# Side-chain swaps in a nanobody against a PilZ domain protein

The target was a PilZ domain-containing protein from Marinobacter.

Target sequence: MEHRLSKRIPGRVSLLVFKRGMPVATGLVQDASRRGVFVATDYDDVKLNQTVELELYYPDRTMESLRRLKAHVVRKSEQGIGLDFDMVENDALCIAHLLQWLQQHPKAQRHYSPMH

Starting nanobody, numbered sequentially rather than by an antibody scheme: QVQLVESGGGMVQPGGSLRLSCAASGFTFSNYVLSWVRRAPGKGPEWVSVIWPDEDFTSYADSVEGRFTISRDNAKNTLYLQMNSLKPEDTALYYCARAPVGETGGPRFYWGQGTQVTVSS

Every structure and binding outcome here was computed rather than measured.

## 1. E103N

E103, in the binder's CDR3, only grazed target D42. Per the model, E103N probably left recognition of the target intact. The asparagine grazed D42 too, suggesting that the charge mattered little in this pose. The starting sequence remained the working design.

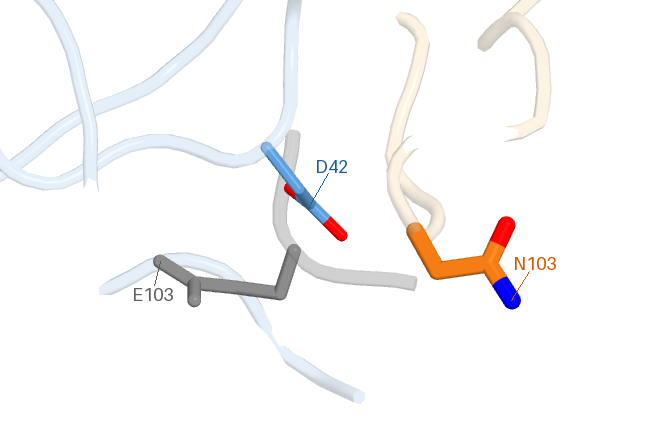
E103N near target D42, with the old side chain gray, the new one orange and target residues blue. Here and below, any dashes link polar atoms that lie close in one sampled model; the text counts only contacts that most of the models share.

## 2. S59N

S59, in CDR2, hydrogen-bonded to target E55. With S59N introduced, predicted affinity fell. The mutant could not be placed reliably, so I can only suspect that the longer amide fitted poorly where a short hydroxyl had met the carboxylate.

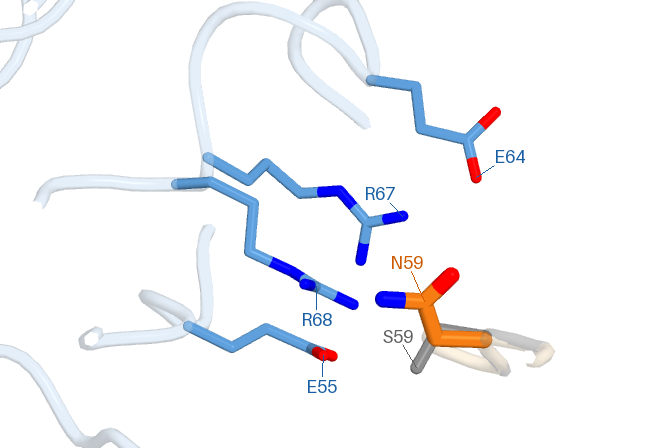
S59N overlaid on the earlier pose, with target E55, E64, R67 and R68.

## 3. G102D

G102, in CDR3, lay lightly against target T26, T41, D42 and Y43. With G102D in place, modelled binding was weaker than for the working design. No dependable pose emerged, but an acid near target D42, or the loss of glycine's flexibility, may have been unfavorable.

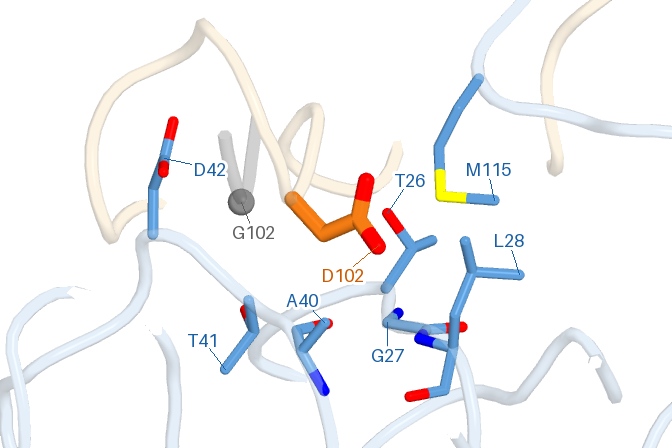
G102D with target T26, G27, L28, A40, T41 and D42.

## 4. F57Y/G105R

F57, in CDR2, packed against target Y57, Y58 and R67, while G105, in CDR3, had no consistent partner. Per the model, F57Y/G105R probably boosted affinity, and both swaps entered the working design.

The tyrosine kept that packing and added hydrogen bonds to target R67 and the backbone of target L56 and Y58. Binder W52 also gained a hydrogen bond to target E55. Binder R105 found no lasting contact, but neither swap was tested alone, so the credit belonged to the pair.

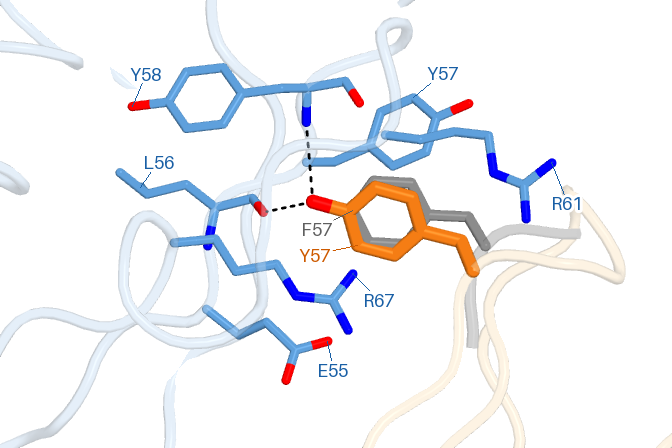
F57Y among target L56, Y57, Y58 and R67.

## 5. P107H

P107, in CDR3, made no persistent contact with the target. P107H appeared to improve predicted binding greatly and was carried forward.

The pose shifted, and the histidine rested against target T26 and T41, hydrogen-bonding to T41 and pairing backbone to backbone with T26. Binder F109 settled onto target L16 and A25, while binder P100 left target V24. Proline has no amide hydrogen to donate, so the swap plausibly helped both the main chain and the side chain engage this target strand and its neighboring loop.

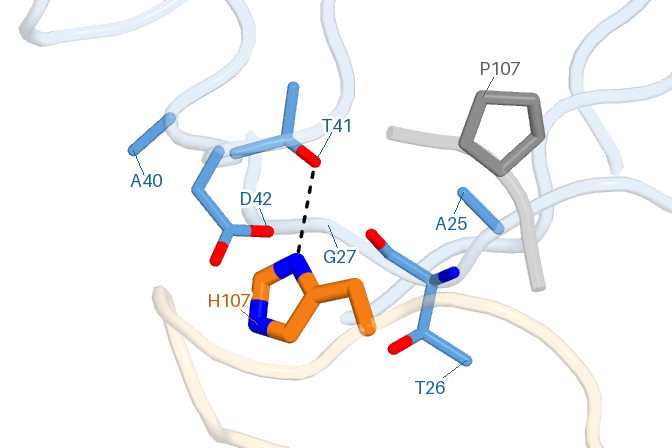
P107H with target A25, T26, T41 and D42, the old binder overlaid on the new pose.

## 6. T58N

T58, in CDR2, hydrogen-bonded through its backbone to target R67. After T58N, predicted affinity was on a par with the working design, which kept its threonine. Although contacts elsewhere rearranged, asparagine made the same bond, as one would expect of a main-chain interaction.

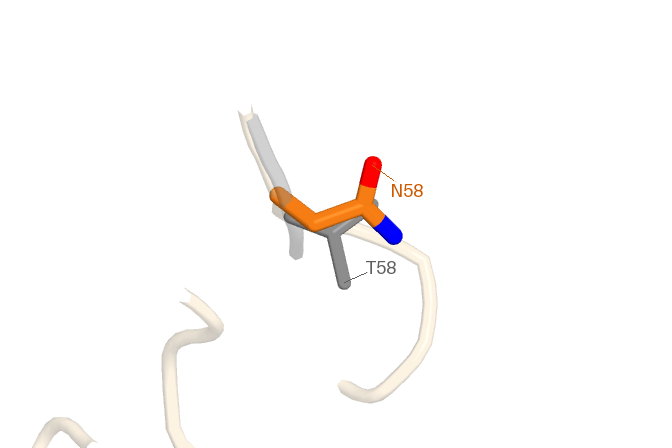
T58N, with no target residue close enough to draw.

## 7. A99V

A99, in CDR3, just brushed target T26. Per the model, A99V probably impaired recognition of the target. The valine packed against target P23 and A25, but the pose moved and binder H107 lost its backbone pairing with target T26. The added bulk may have displaced the loop, costing more than the new packing returned.

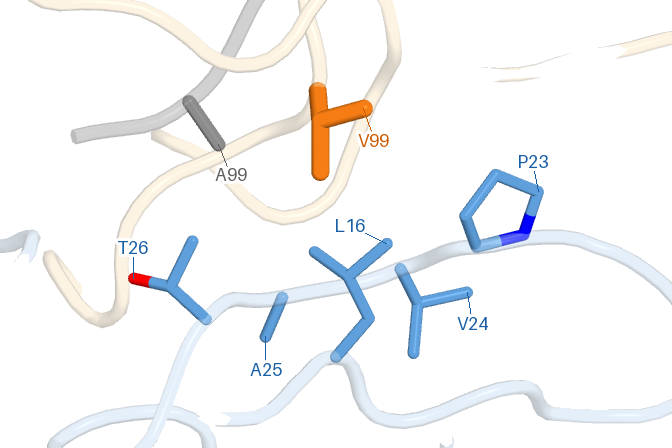
A99V beside target L16, P23, V24, A25 and T26.

## 8. W52Y

W52, in CDR2, lay across target S14, L15, L16 and Y57 and hydrogen-bonded to target E55. With W52Y introduced, computed affinity fell sharply. There was no trustworthy pose to inspect, but a single ring probably could not cover the surface that the indole had spanned.

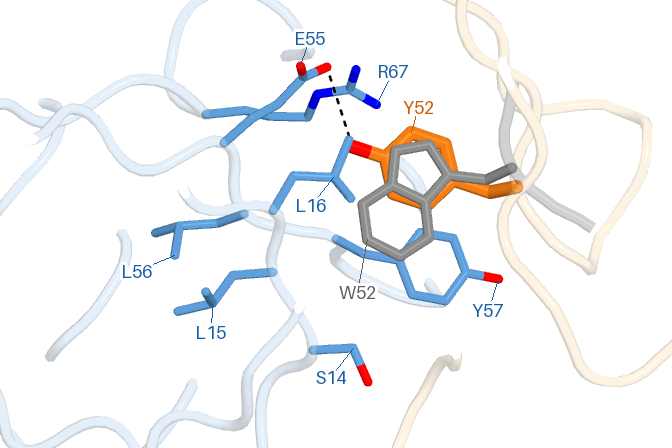
W52Y with target S14, L15, L16, E55 and Y57.

## 9. T104G

T104, in CDR3, skimmed target L28, A40 and D42. With T104G in place, predicted binding was about the same as for the working design, and the swap was not kept. Glycine made similarly faint contacts, with target R12, L28, Q30 and A40, so the threonine side chain seemed dispensable.

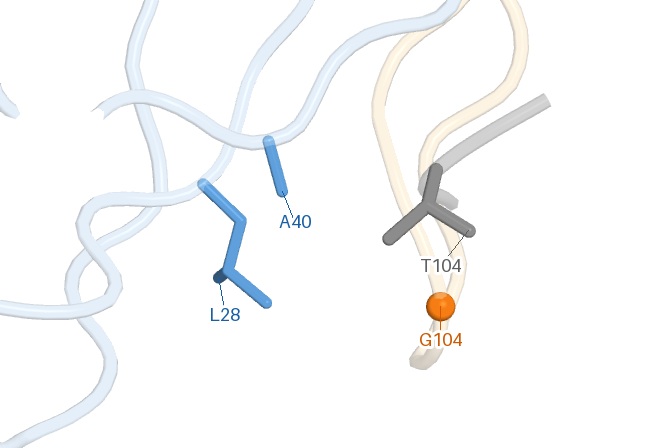
T104G near target L28 and A40.

## 10. D54P

D54, in CDR2, packed against target Y57 and formed a salt bridge with target R61. Per the model, D54P probably lowered affinity a great deal. Proline lost the bridge and scarcely reached target Y57, and the binder's own Y57 lost its bonds to the target backbone. Besides removing a polar group, proline may have distorted the loop.

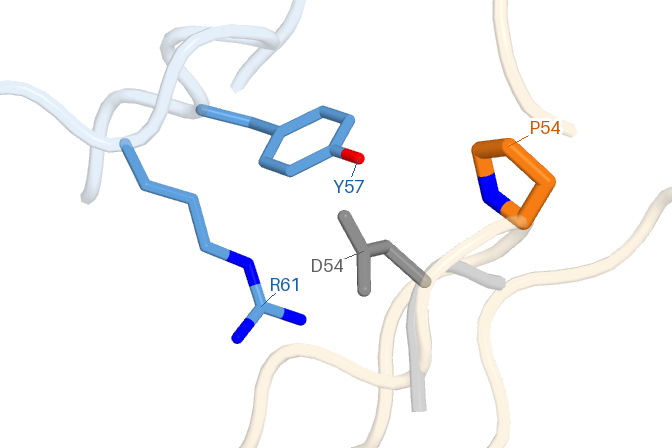
D54P beside target Y57 and R61.

## 11. Y57K

Binder Y57 leaned on target Y57, Y58 and R67 and hydrogen-bonded to the backbone of target L56 and Y58. Y57K appeared to improve modelled binding and joined the working design.

The lysine kept only the packing against target Y57, and two salt bridges disappeared, binder D54 with target R61 and binder R108 with target D44. The contacts therefore did not explain the gain. A positive charge near target E55 and D60 might have helped.

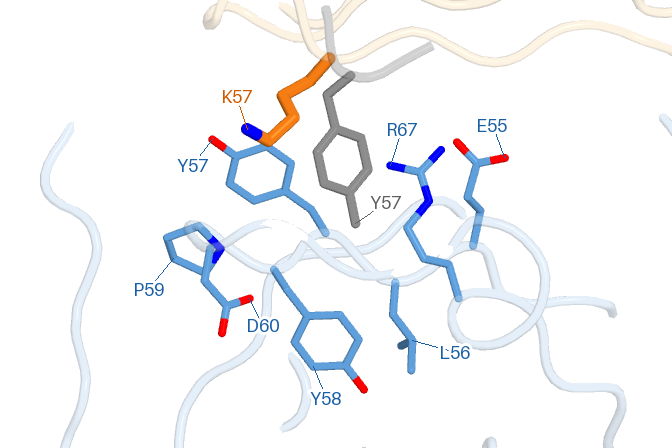
Y57K with target E55, L56, Y57, Y58, D60 and R67.

## 12. H107S

Binder H107 now held target T26 through backbone hydrogen bonds, and both packed against and hydrogen-bonded to target D42. After H107S, the binder showed a large predicted loss in affinity relative to the working design. Serine barely reached D42, and binder G106 lost its bond to target T41. Since serine also has a backbone NH, the histidine side chain itself probably mattered.

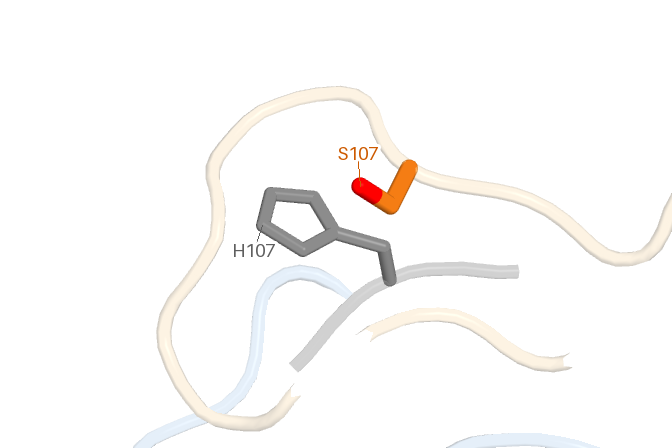
H107S with the old binder overlaid on the new pose and no target residue near enough to draw.

## 13. E103H

In the working design, binder E103 hydrogen-bonded through its backbone to target R12. Per the model, E103H probably impaired recognition severely. Histidine lost that bond and only brushed target T26 and G27, while binder V37, W47 and R105 each gave up some packing. Asparagine had been tolerated in the starting design, so either the ring fitted badly or the position had become more demanding once the pose shifted.

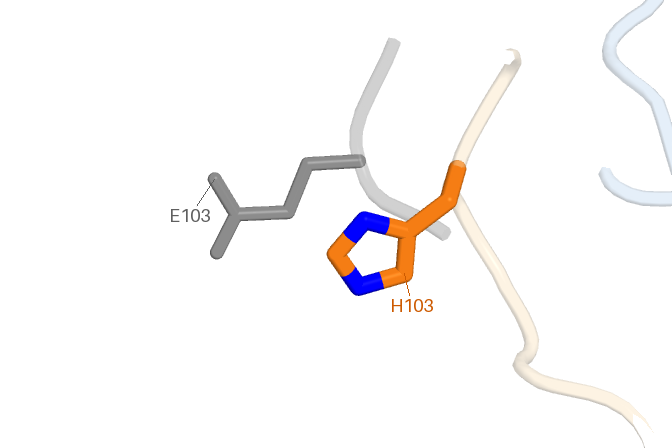
E103H with the old binder overlaid on the new pose and no target residue within drawing range.

## 14. K57I

Binder K57 rested against target Y57. With K57I introduced, predicted affinity fell. Isoleucine packed against both target Y57 and R61, but contacts elsewhere were lost, including the bond from binder E103 to target R12. The series at this position hinted that a long side chain with a polar tip suited it better than a purely hydrophobic one.

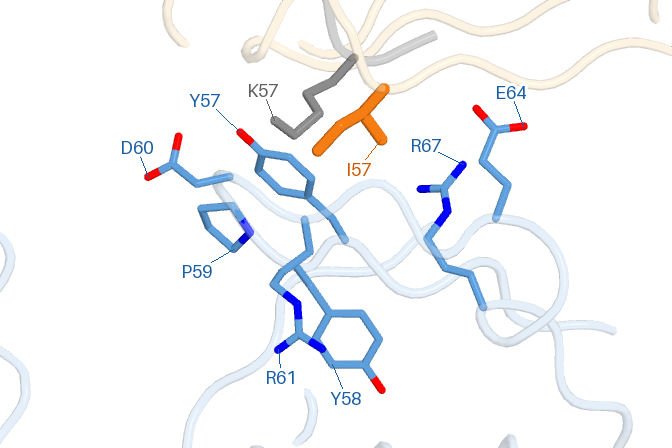
K57I with target Y57, Y58, D60, R61 and R67.

## 15. N31H

N31, in CDR1, had no regular partner on the target. With N31H in place, computed binding was about the same as for the working design, which stayed unchanged. The histidine only grazed target Y112, probably too peripheral a contact to matter.

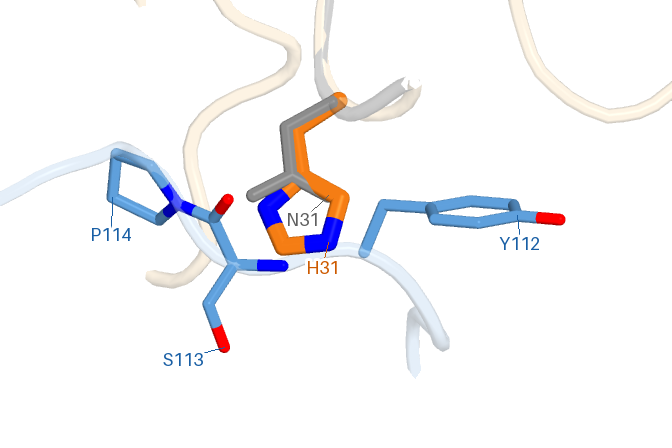
N31H near target Y112, S113 and P114.

## 16. V101A

V101, in CDR3, made glancing contact with target S14 and T26. Per the model, V101A probably lowered affinity steeply. Alanine kept no stable contact, binder W47 came off target M22, and binder G106 lost its bond to target T41. The valine's own contacts hardly explained so large an effect, and it may have supported the shape of CDR3.

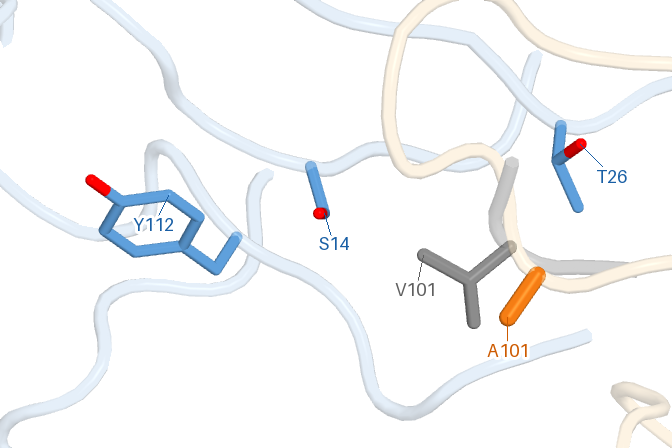
V101A with target S14, T26 and Y112.

## The final design and what the predictions favored

The best design carried F57K/G105R/P107H and was predicted to bind far better than the starting nanobody.

Final sequence: QVQLVESGGGMVQPGGSLRLSCAASGFTFSNYVLSWVRRAPGKGPEWVSVIWPDEDKTSYADSVEGRFTISRDNAKNTLYLQMNSLKPEDTALYYCARAPVGETRGHRFYWGQGTQVTVSS

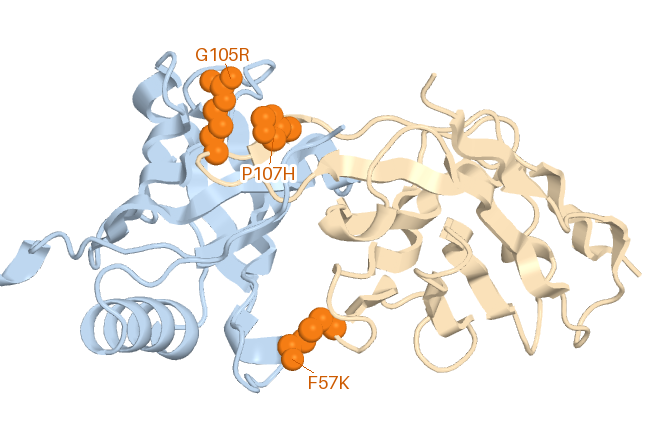
The final complex, with the target pale blue, the binder pale orange and the F57K/G105R/P107H side chains as orange spheres.

The predictions favored a CDR3 that presented its backbone to the target, with binder G106 pairing with target A40 and D42, H107 with target T26, and F109 with target V24. Histidine at 107 gave the largest gain, and V101 and E103 were best retained. Binder R105 ended up against target A40, T41 and D42, though its contribution was never isolated.

In CDR2, they favored a broad tryptophan at 52 over target S14 to L16, aspartate at 54 and lysine at 57 against target Y57, and a small hydroxyl at 59 for target E55. Hydrophobic framework residues V37, P45, W47 and W111 gathered around target M22 but were not varied.

The swaps to avoid, by these predictions, were a bulkier residue at binder position 99, an acid at 102, histidine at 103, proline at 54, isoleucine at 57, asparagine at 59, and smaller side chains at 52, 101 or 107.